Changes to a nanobody designed against a CdiI immunity protein

Target, a CdiI immunity protein domain-containing protein from Pseudomonadota: MSRYDGRPFLRLLDCYVLDAIGHLDDLQRGALEAMEPNLASTFGVDGSWTEIVADQMEFPDSFPAQVRAIWQKNVSLAQDHGTAIDPYEFVLAFVNDNFPDAVV

Starting nanobody, numbered sequentially along the chain: QVQLVESGGGLVQAGGSLRLSCAASGRTSSISVTAWFRQAPGKEREFVAAVFFYGVTVYADSVKGRFTISRDNAKNTVFLQMNSLKPEDTAVYYCAAKGFSVDYDDESEYRYWGQGTQVTVSS

Predicted starting complex, target first:
Amino acid sequence: MSRYDGRPFLRLLDCYVLDAIGHLDDLQRGALEAMEPNLASTFGVDGSWTEIVADQMEFPDSFPAQVRAIWQKNVSLAQDHGTAIDPYEFVLAFVNDNFPDAVV
Amino acid sequence: QVQLVESGGGLVQAGGSLRLSCAASGRTSSISVTAWFRQAPGKEREFVAAVFFYGVTVYADSVKGRFTISRDNAKNTVFLQMNSLKPEDTAVYYCAAKGFSVDYDDESEYRYWGQGTQVTVSS
Repeated sequence: MSRYDGRPFLRLLDCYVLDAIGHLDDLQRGALEAMEPNLASTFGVDGSWTEIVADQMEFPDSFPAQVRAIWQKNVSLAQDHGTAIDPYEFVLAFVNDNFPDAVV
Repeated sequence: QVQLVESGGGLVQAGGSLRLSCAASGRTSSISVTAWFRQAPGKEREFVAAVFFYGVTVYADSVKGRFTISRDNAKNTVFLQMNSLKPEDTAVYYCAAKGFSVDYDDESEYRYWGQGTQVTVSS
């Protein structure tokens, strides 16, 4: 709750990264897709919610694949050591590390 | 944005033990991996051990079975327990932290560094 207070775009960014690693659930995806006309109006950009996030962040088309590769390498290392990674903890740490201005 | 402070270094006889601490402050939620590196006089800095935020630990072959890295999440502190110390363990030990790269032994991936703490093992 407090992470997103006054930071509505940060929720979209977290969801973008969560989706890139394959852990955005269908209910969350459906809600974001239903909001796309409102998001397009707000940001002045036609497109899906993922395209809007990528435009605002200036992400290259390859960025979701890069994030997924980082995630998969960490999952493999964790599995080799008999542990697992909470995808939500990964997303929080990844976004905080790579996009500190979005969290401020 | 992250400050790292090492402590616990000193002089110890061969066969002895030391425990190093690395206290992190600032935006510590951005840290995925914390590691120890060491540099002996006249040598390149080398990887010692690392711990990932999800609990995985990794070690250089030269310290496996003698050193243990651990993390106290409540205090943002990483420890290096060094047992069965040898004169060749003599070095300045550095704490370092980075994001999500799994290349834990590549020092160029580490964004934040402490100032180092001296460990001297007498024969």

All structures and all gains or losses in binding were computed, and none was checked by measurement.

The first mutant changed the binder's CDR2 loop: F to Y at position 52, T to I at 57 and V to L at 58. F52 had rested on target L77, while T57 and V58 only grazed target H81. The set was predicted to be harmless, with no clear gain, and was not kept. Y52 still met L77, L58 grazed H81 and I57 made no lasting contact. Binder Y54 gained a backbone hydrogen bond to target T83, but the interface changed little overall.

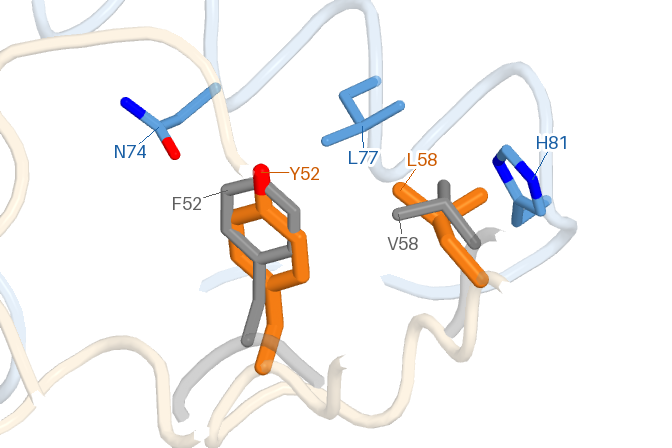
F to Y at 52 and V to L at 58 near target N74, L77 and H81, with old side chains gray, new ones orange and target residues blue. Here and below, any dashes link polar atoms that lie close in one sampled model; only those that persist from model to model count as bonds in the text.

The next mutant changed Y to M at position 54 and V to T at 102, in CDR3. Y54 had hydrogen-bonded to target N74 and lain against N74, A78 and I85, and V102 had touched target K73, N74 and L77. The pair was predicted to be harmful, and the binder could not be placed reliably. Methionine lacks tyrosine's ring and hydroxyl, and threonine puts a polar group where valine was nonpolar, so either could have been responsible.

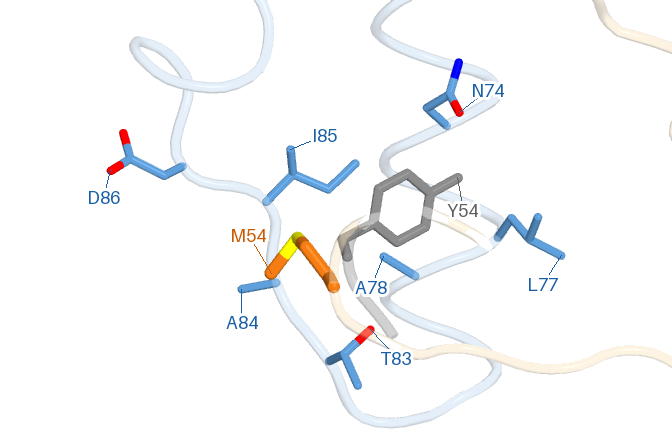
Y to M at 54, laid onto the earlier design's pose, near target N74, A78 and I85.

V to I at position 102 was then tried alone, at the same contact with target K73, N74 and L77. Even this conservative change was predicted to be harmful, leaving the binding arrangement uncertain. Isoleucine is just one carbon larger, which suggested little spare room against this target helix.

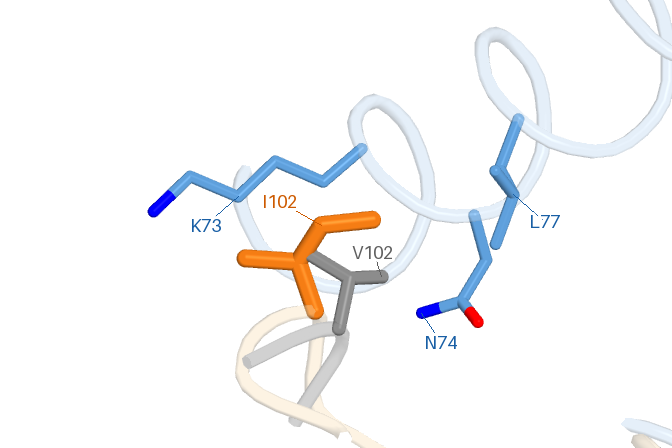
V to I at 102 beside target K73, N74 and L77.

In CDR1, R to W at position 27 replaced a residue that lay against target P100 and hydrogen-bonded to its backbone. The prediction was that this was harmless, but without an advantage it was dropped. W27 lay on target V103 and V104 instead, and binder F100 lost its backbone hydrogen bond to target N74. The new nonpolar contact may have roughly offset the lost bonds.

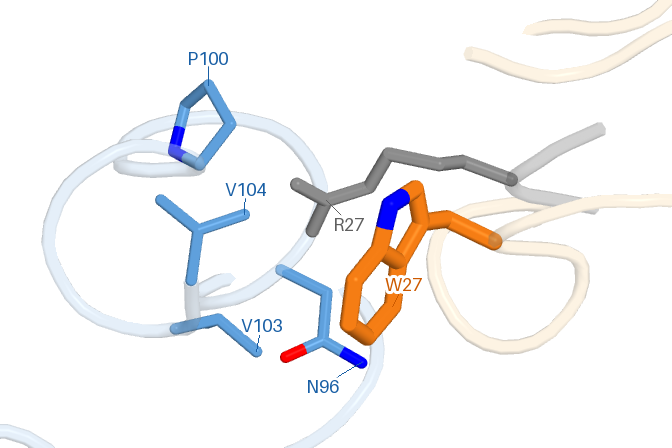
R to W at 27 near target P100, V103 and V104.

Another mutant combined S to N at position 30, Y to N at 54 and T to Y at 57. S30 had sat against target N96 and D97, Y54 against N74, A78 and I85, and T57 at the edge of H81. Together they were predicted to be harmful, and no dependable complex emerged. Asparagine can hydrogen-bond but covers far less surface than tyrosine, a plausible cost at 54, although the changes could not be separated.

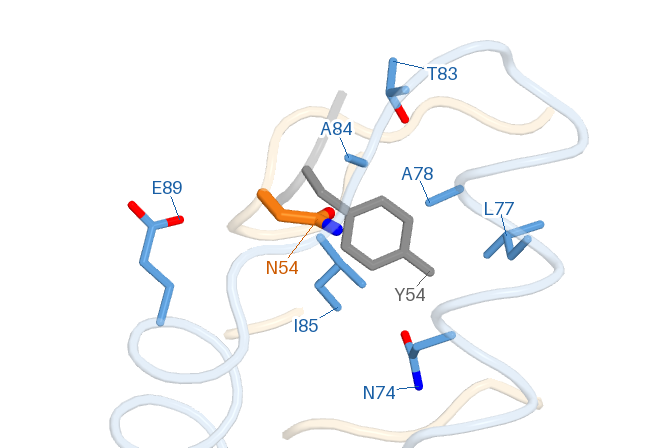
Y to N at 54 near target N74, A78 and I85.

F to Y at position 52 was next made by itself, adding a hydroxyl to the ring that touched target L77. Alone it was predicted to be harmful, and the binder's placement became doubtful. Leucine offers a hydroxyl no partner, but the first mutant had tolerated the same tyrosine, so any cost apparently depended on the accompanying changes.

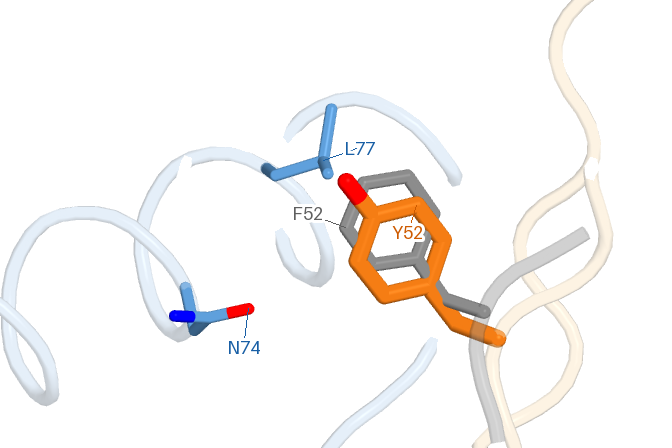
F to Y at 52 beside target N74 and L77.

Y to L at position 54 put a branched nonpolar side chain where tyrosine had met target N74, A78 and I85. This single change was predicted to be harmful, with no trustworthy model of the complex. Hydrophobicity alone seemed insufficient, perhaps because leucine has neither a flat ring nor a group that can hydrogen-bond to N74.

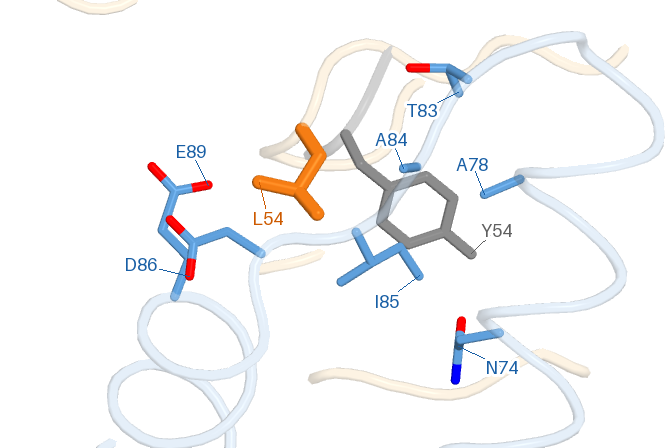
Y to L at 54 near target N74, A78 and I85.

The following mutant changed F to S at position 53, S to G at 101 and E to S at 107. F53 had touched target I85, E89 and F90, while the two CDR3 residues had no stable contact. The combination was predicted to be helpful and became the best design so far. S53 and S107 made no lasting contact, and G101 brushed target N74. Binder Y54 gained a backbone hydrogen bond to target T83, and binder F100 now lay against N74, losing its backbone bond there and its contact with F94. Removing a bulky ring may have let the loops settle differently, but no single change could be credited.

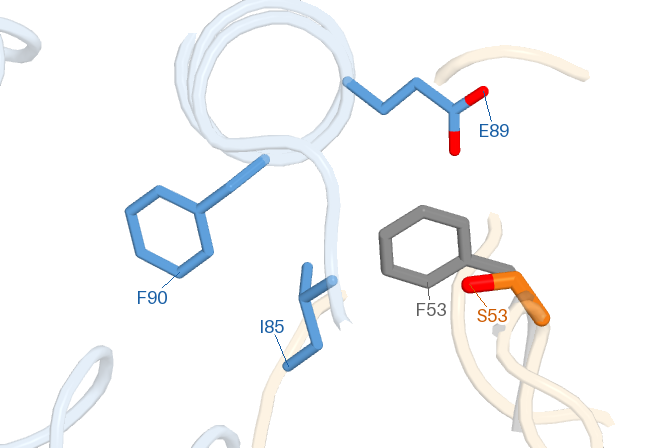
F to S at 53 near target I85, E89 and F90.

On that design, Y to T at position 54 shortened the residue that covered target N74, A78 and I85 and hydrogen-bonded to N74 and T83. It was predicted to be very harmful, and the binder no longer had a well-defined position. Threonine keeps a hydroxyl, but probably holds it too close to the backbone to reach N74 and leaves much of the ring's space empty.

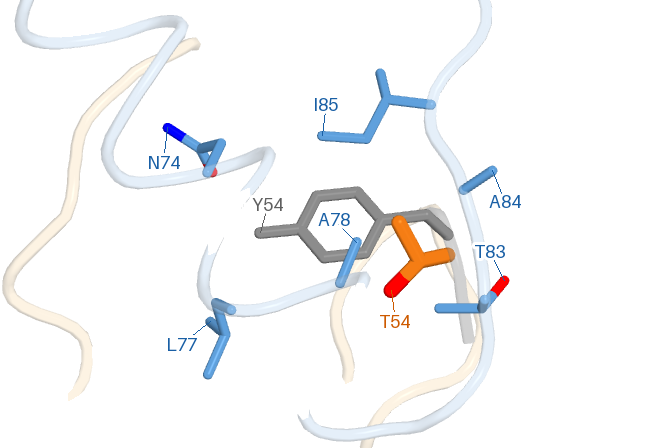
Y to T at 54, laid onto the earlier design's pose, near target N74, A78, T83 and I85.

R to W at position 27, S to N at 30 and Y to H at 54 came next. R27 and S30 had together touched target N96, D97 and P100, and Y54 held its site between N74 and I85. The prediction for this set was very harmful, with no reliable binding arrangement. Tryptophan at 27 had been tolerated earlier, so suspicion fell more on the other changes. Histidine is aromatic, but shorter and more polar than tyrosine.

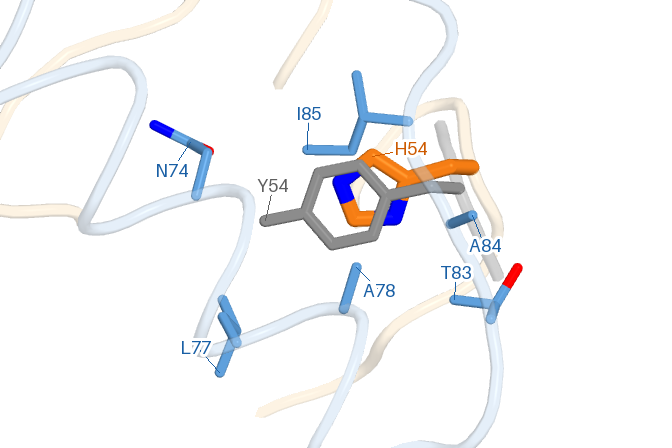
Y to H at 54 near target N74, A78, T83 and I85.

T to I at position 57 altered a CDR2 residue that by then had no persistent contact with the target. The change was predicted to be helpful and was carried forward. I57 made no lasting contact either, and binder R27 stopped resting on target P100, so the contacts did not explain the gain. Isoleucine may have supported the binder's own local structure.

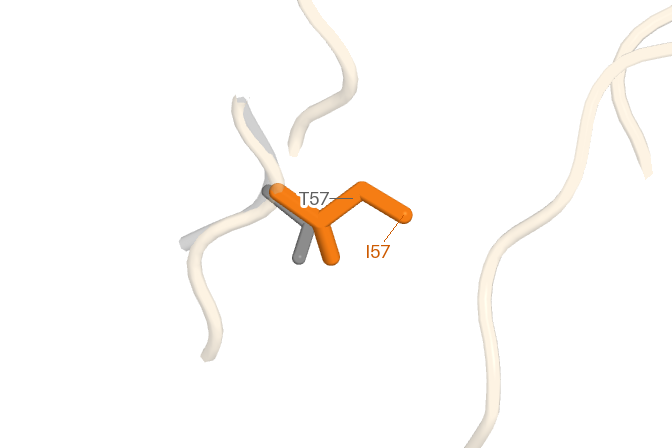
T to I at 57, with no target residue close enough to be drawn.

F to Y at position 52 and V to L at 58 were then added to the design carrying I57. F52 had lain on target L77, and V58 had no steady partner. This time the pair was predicted to be harmful. Y52 kept the L77 contact and L58 skimmed target H81, which left the loss unexplained. In none of the mutants containing it had Y52 brought a predicted gain.

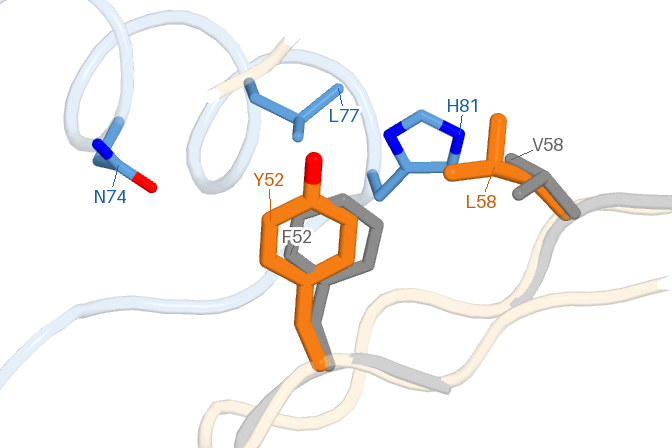
F to Y at 52 and V to L at 58 near target N74, L77 and H81.

A further mutant changed S to T at position 30, which touched target N96 and D97, and G to L at 101, which brushed target N74. Predicted to be helpful, it became the best design so far. T30 kept both contacts, and the backbone of L101 hydrogen-bonded to N74. Binder K98 gained a salt bridge and G99 a backbone hydrogen bond to target D97, while V102 shifted from target N74 toward I70. Binder R27 lost its contact with target N96, and S29 its hydrogen bond there. Leucine is less flexible than glycine and may have held CDR3 in a better shape.

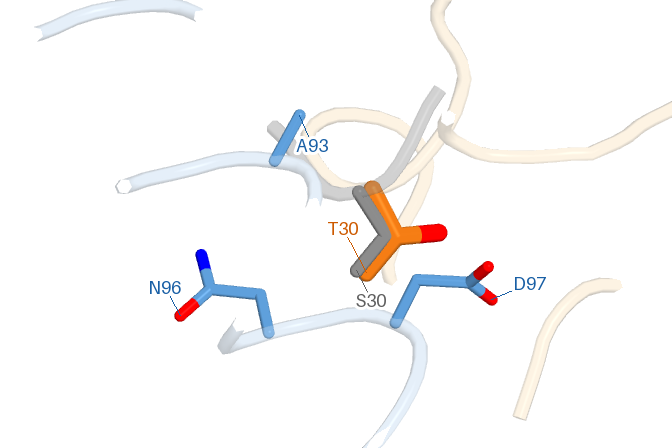
S to T at 30 beside target A93, N96 and D97.

T to S at position 30 then restored the original residue against target N96 and D97, leaving L101 in place. The reversal was predicted to be very helpful and was kept. S30 touched the same residues, binder R27 and S29 recovered their interactions with N96, and binder Y112 came to rest on D97. Threonine's extra methyl had probably crowded this spot. With S30 restored, the gain over the earlier G101 design could be assigned to L101.

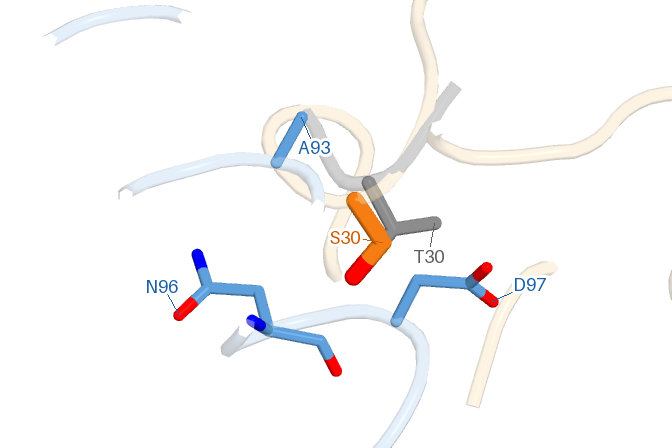
T to S at 30 beside target A93, N96 and D97.

Y to V at position 54, I to L at 57 and G to A at 99 were made together. Y54 had occupied its site by target N74, A78, T83 and I85, I57 had grazed H81, and the backbone of G99 had bonded to D97. This mutant was predicted to be very harmful and could not be positioned with confidence. Losing tyrosine fitted the earlier results at 54, though a methyl at 99 might also have disturbed the approach to D97.

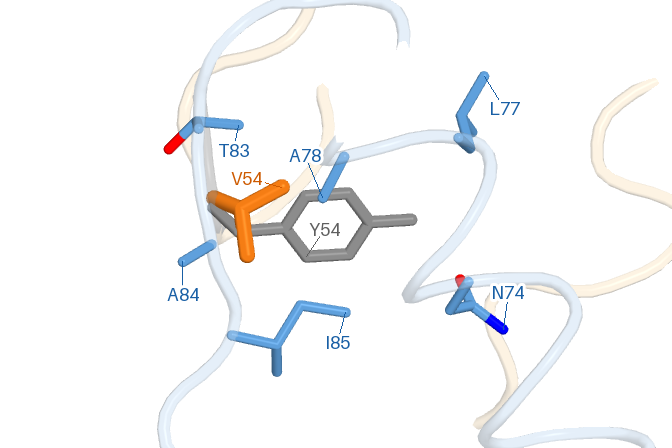
Y to V at 54, laid onto the earlier design's pose, near target N74, A78, T83 and I85.

V to Y at position 56 enlarged a CDR2 side chain lying against target L77 and H81. The larger residue was predicted to be harmful. Y56 kept both contacts, binder Y54 reached L77, and new hydrogen bonds joined the binder's G55 backbone to target H81 and binder R111 to the backbone of target D97. These additions did not explain the loss, though fitting the ring may have strained the loop.

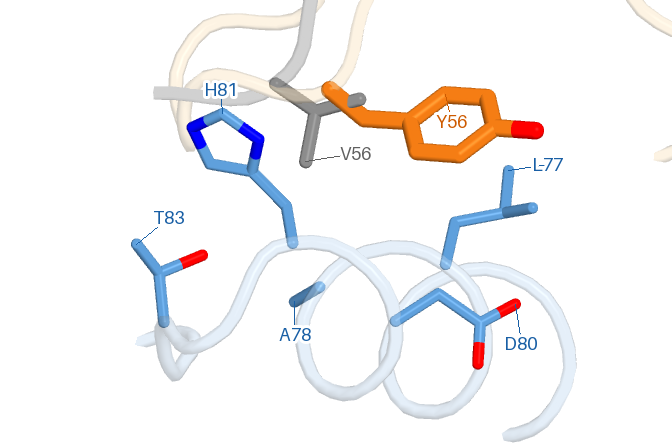
V to Y at 56 near target L77, D80 and H81.

S to R at position 29, R to M at 111 and Y to R at 112 formed another mutant. S29 had touched target L92 and hydrogen-bonded to N96. R111 had formed a salt bridge with target D97 and a hydrogen bond with N98, and Y112 had also bonded to D97. The set was predicted to be very harmful, and no convincing complex was modelled. Methionine cannot form the salt bridge, and the new arginines apparently did not compensate, but the individual effects remained unknown.

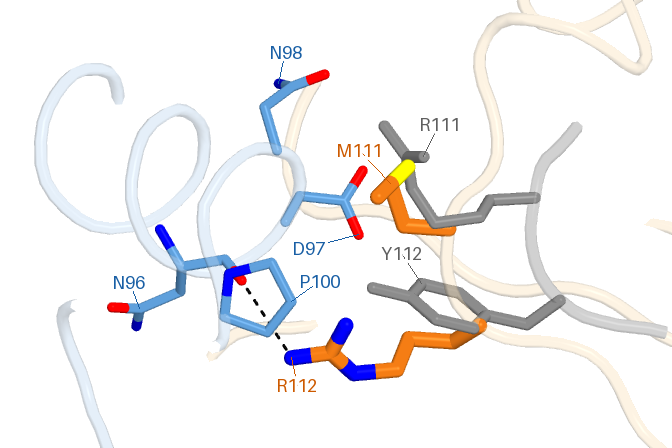
R to M at 111 and Y to R at 112 near target N96, D97 and N98.

The best design overall was the one obtained by restoring S30. It differed from the start by F to S at 53, T to I at 57, S to L at 101 and E to S at 107. It was predicted to bind far better than the start, and its interface was modelled with confidence.

Final nanobody: QVQLVESGGGLVQAGGSLRLSCAASGRTSSISVTAWFRQAPGKEREFVAAVFSYGVIVYADSVKGRFTISRDNAKNTVFLQMNSLKPEDTAVYYCAAKGFLVDYDDSSEYRYWGQGTQVTVSS

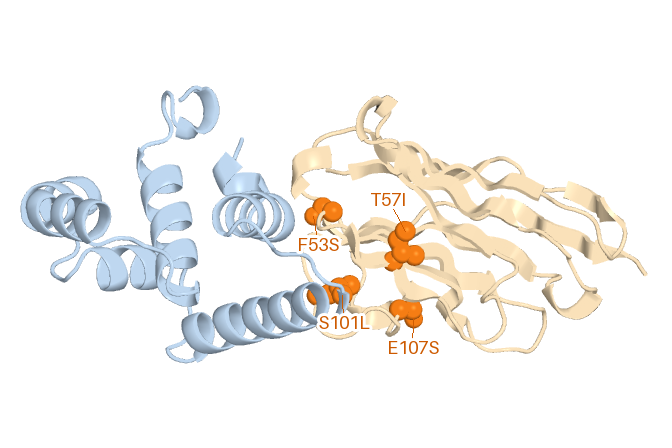
The whole final complex, with the target pale blue, the binder pale orange and side chains that differ from the start as orange spheres.

The predictions favored a binder that covered the target surface from I70 to F90 with closely fitted rings and small nonpolar groups. Tyrosine at binder position 54, against target N74, A78, T83 and I85, was the clearest preference, since every mutant replacing it fared worse. Binder F100 lay on target N74, I85, F90 and A93, though it was never varied. Around target L77, binder F52 and V56 were preferred to tyrosine, and binder V102, by target I70 and K73, was preferred to isoleucine. Leucine was favored over glycine at 101 and isoleucine over threonine at 57, both probably acting indirectly.

At target N96, D97 and N98, the predictions favored polar partners: small serines at binder positions 29 and 30, positive K98 and R111, and hydrogen bonds from Y112 and the G99 backbone. Among these, only position 30 was tested alone. Position 27 tolerated tryptophan, and the ring at 53 could be given up alongside other changes. The predictions argued against losing Y54, adding bulk at 30, 56 or 102, and dismantling the polar network around target N96 and D97.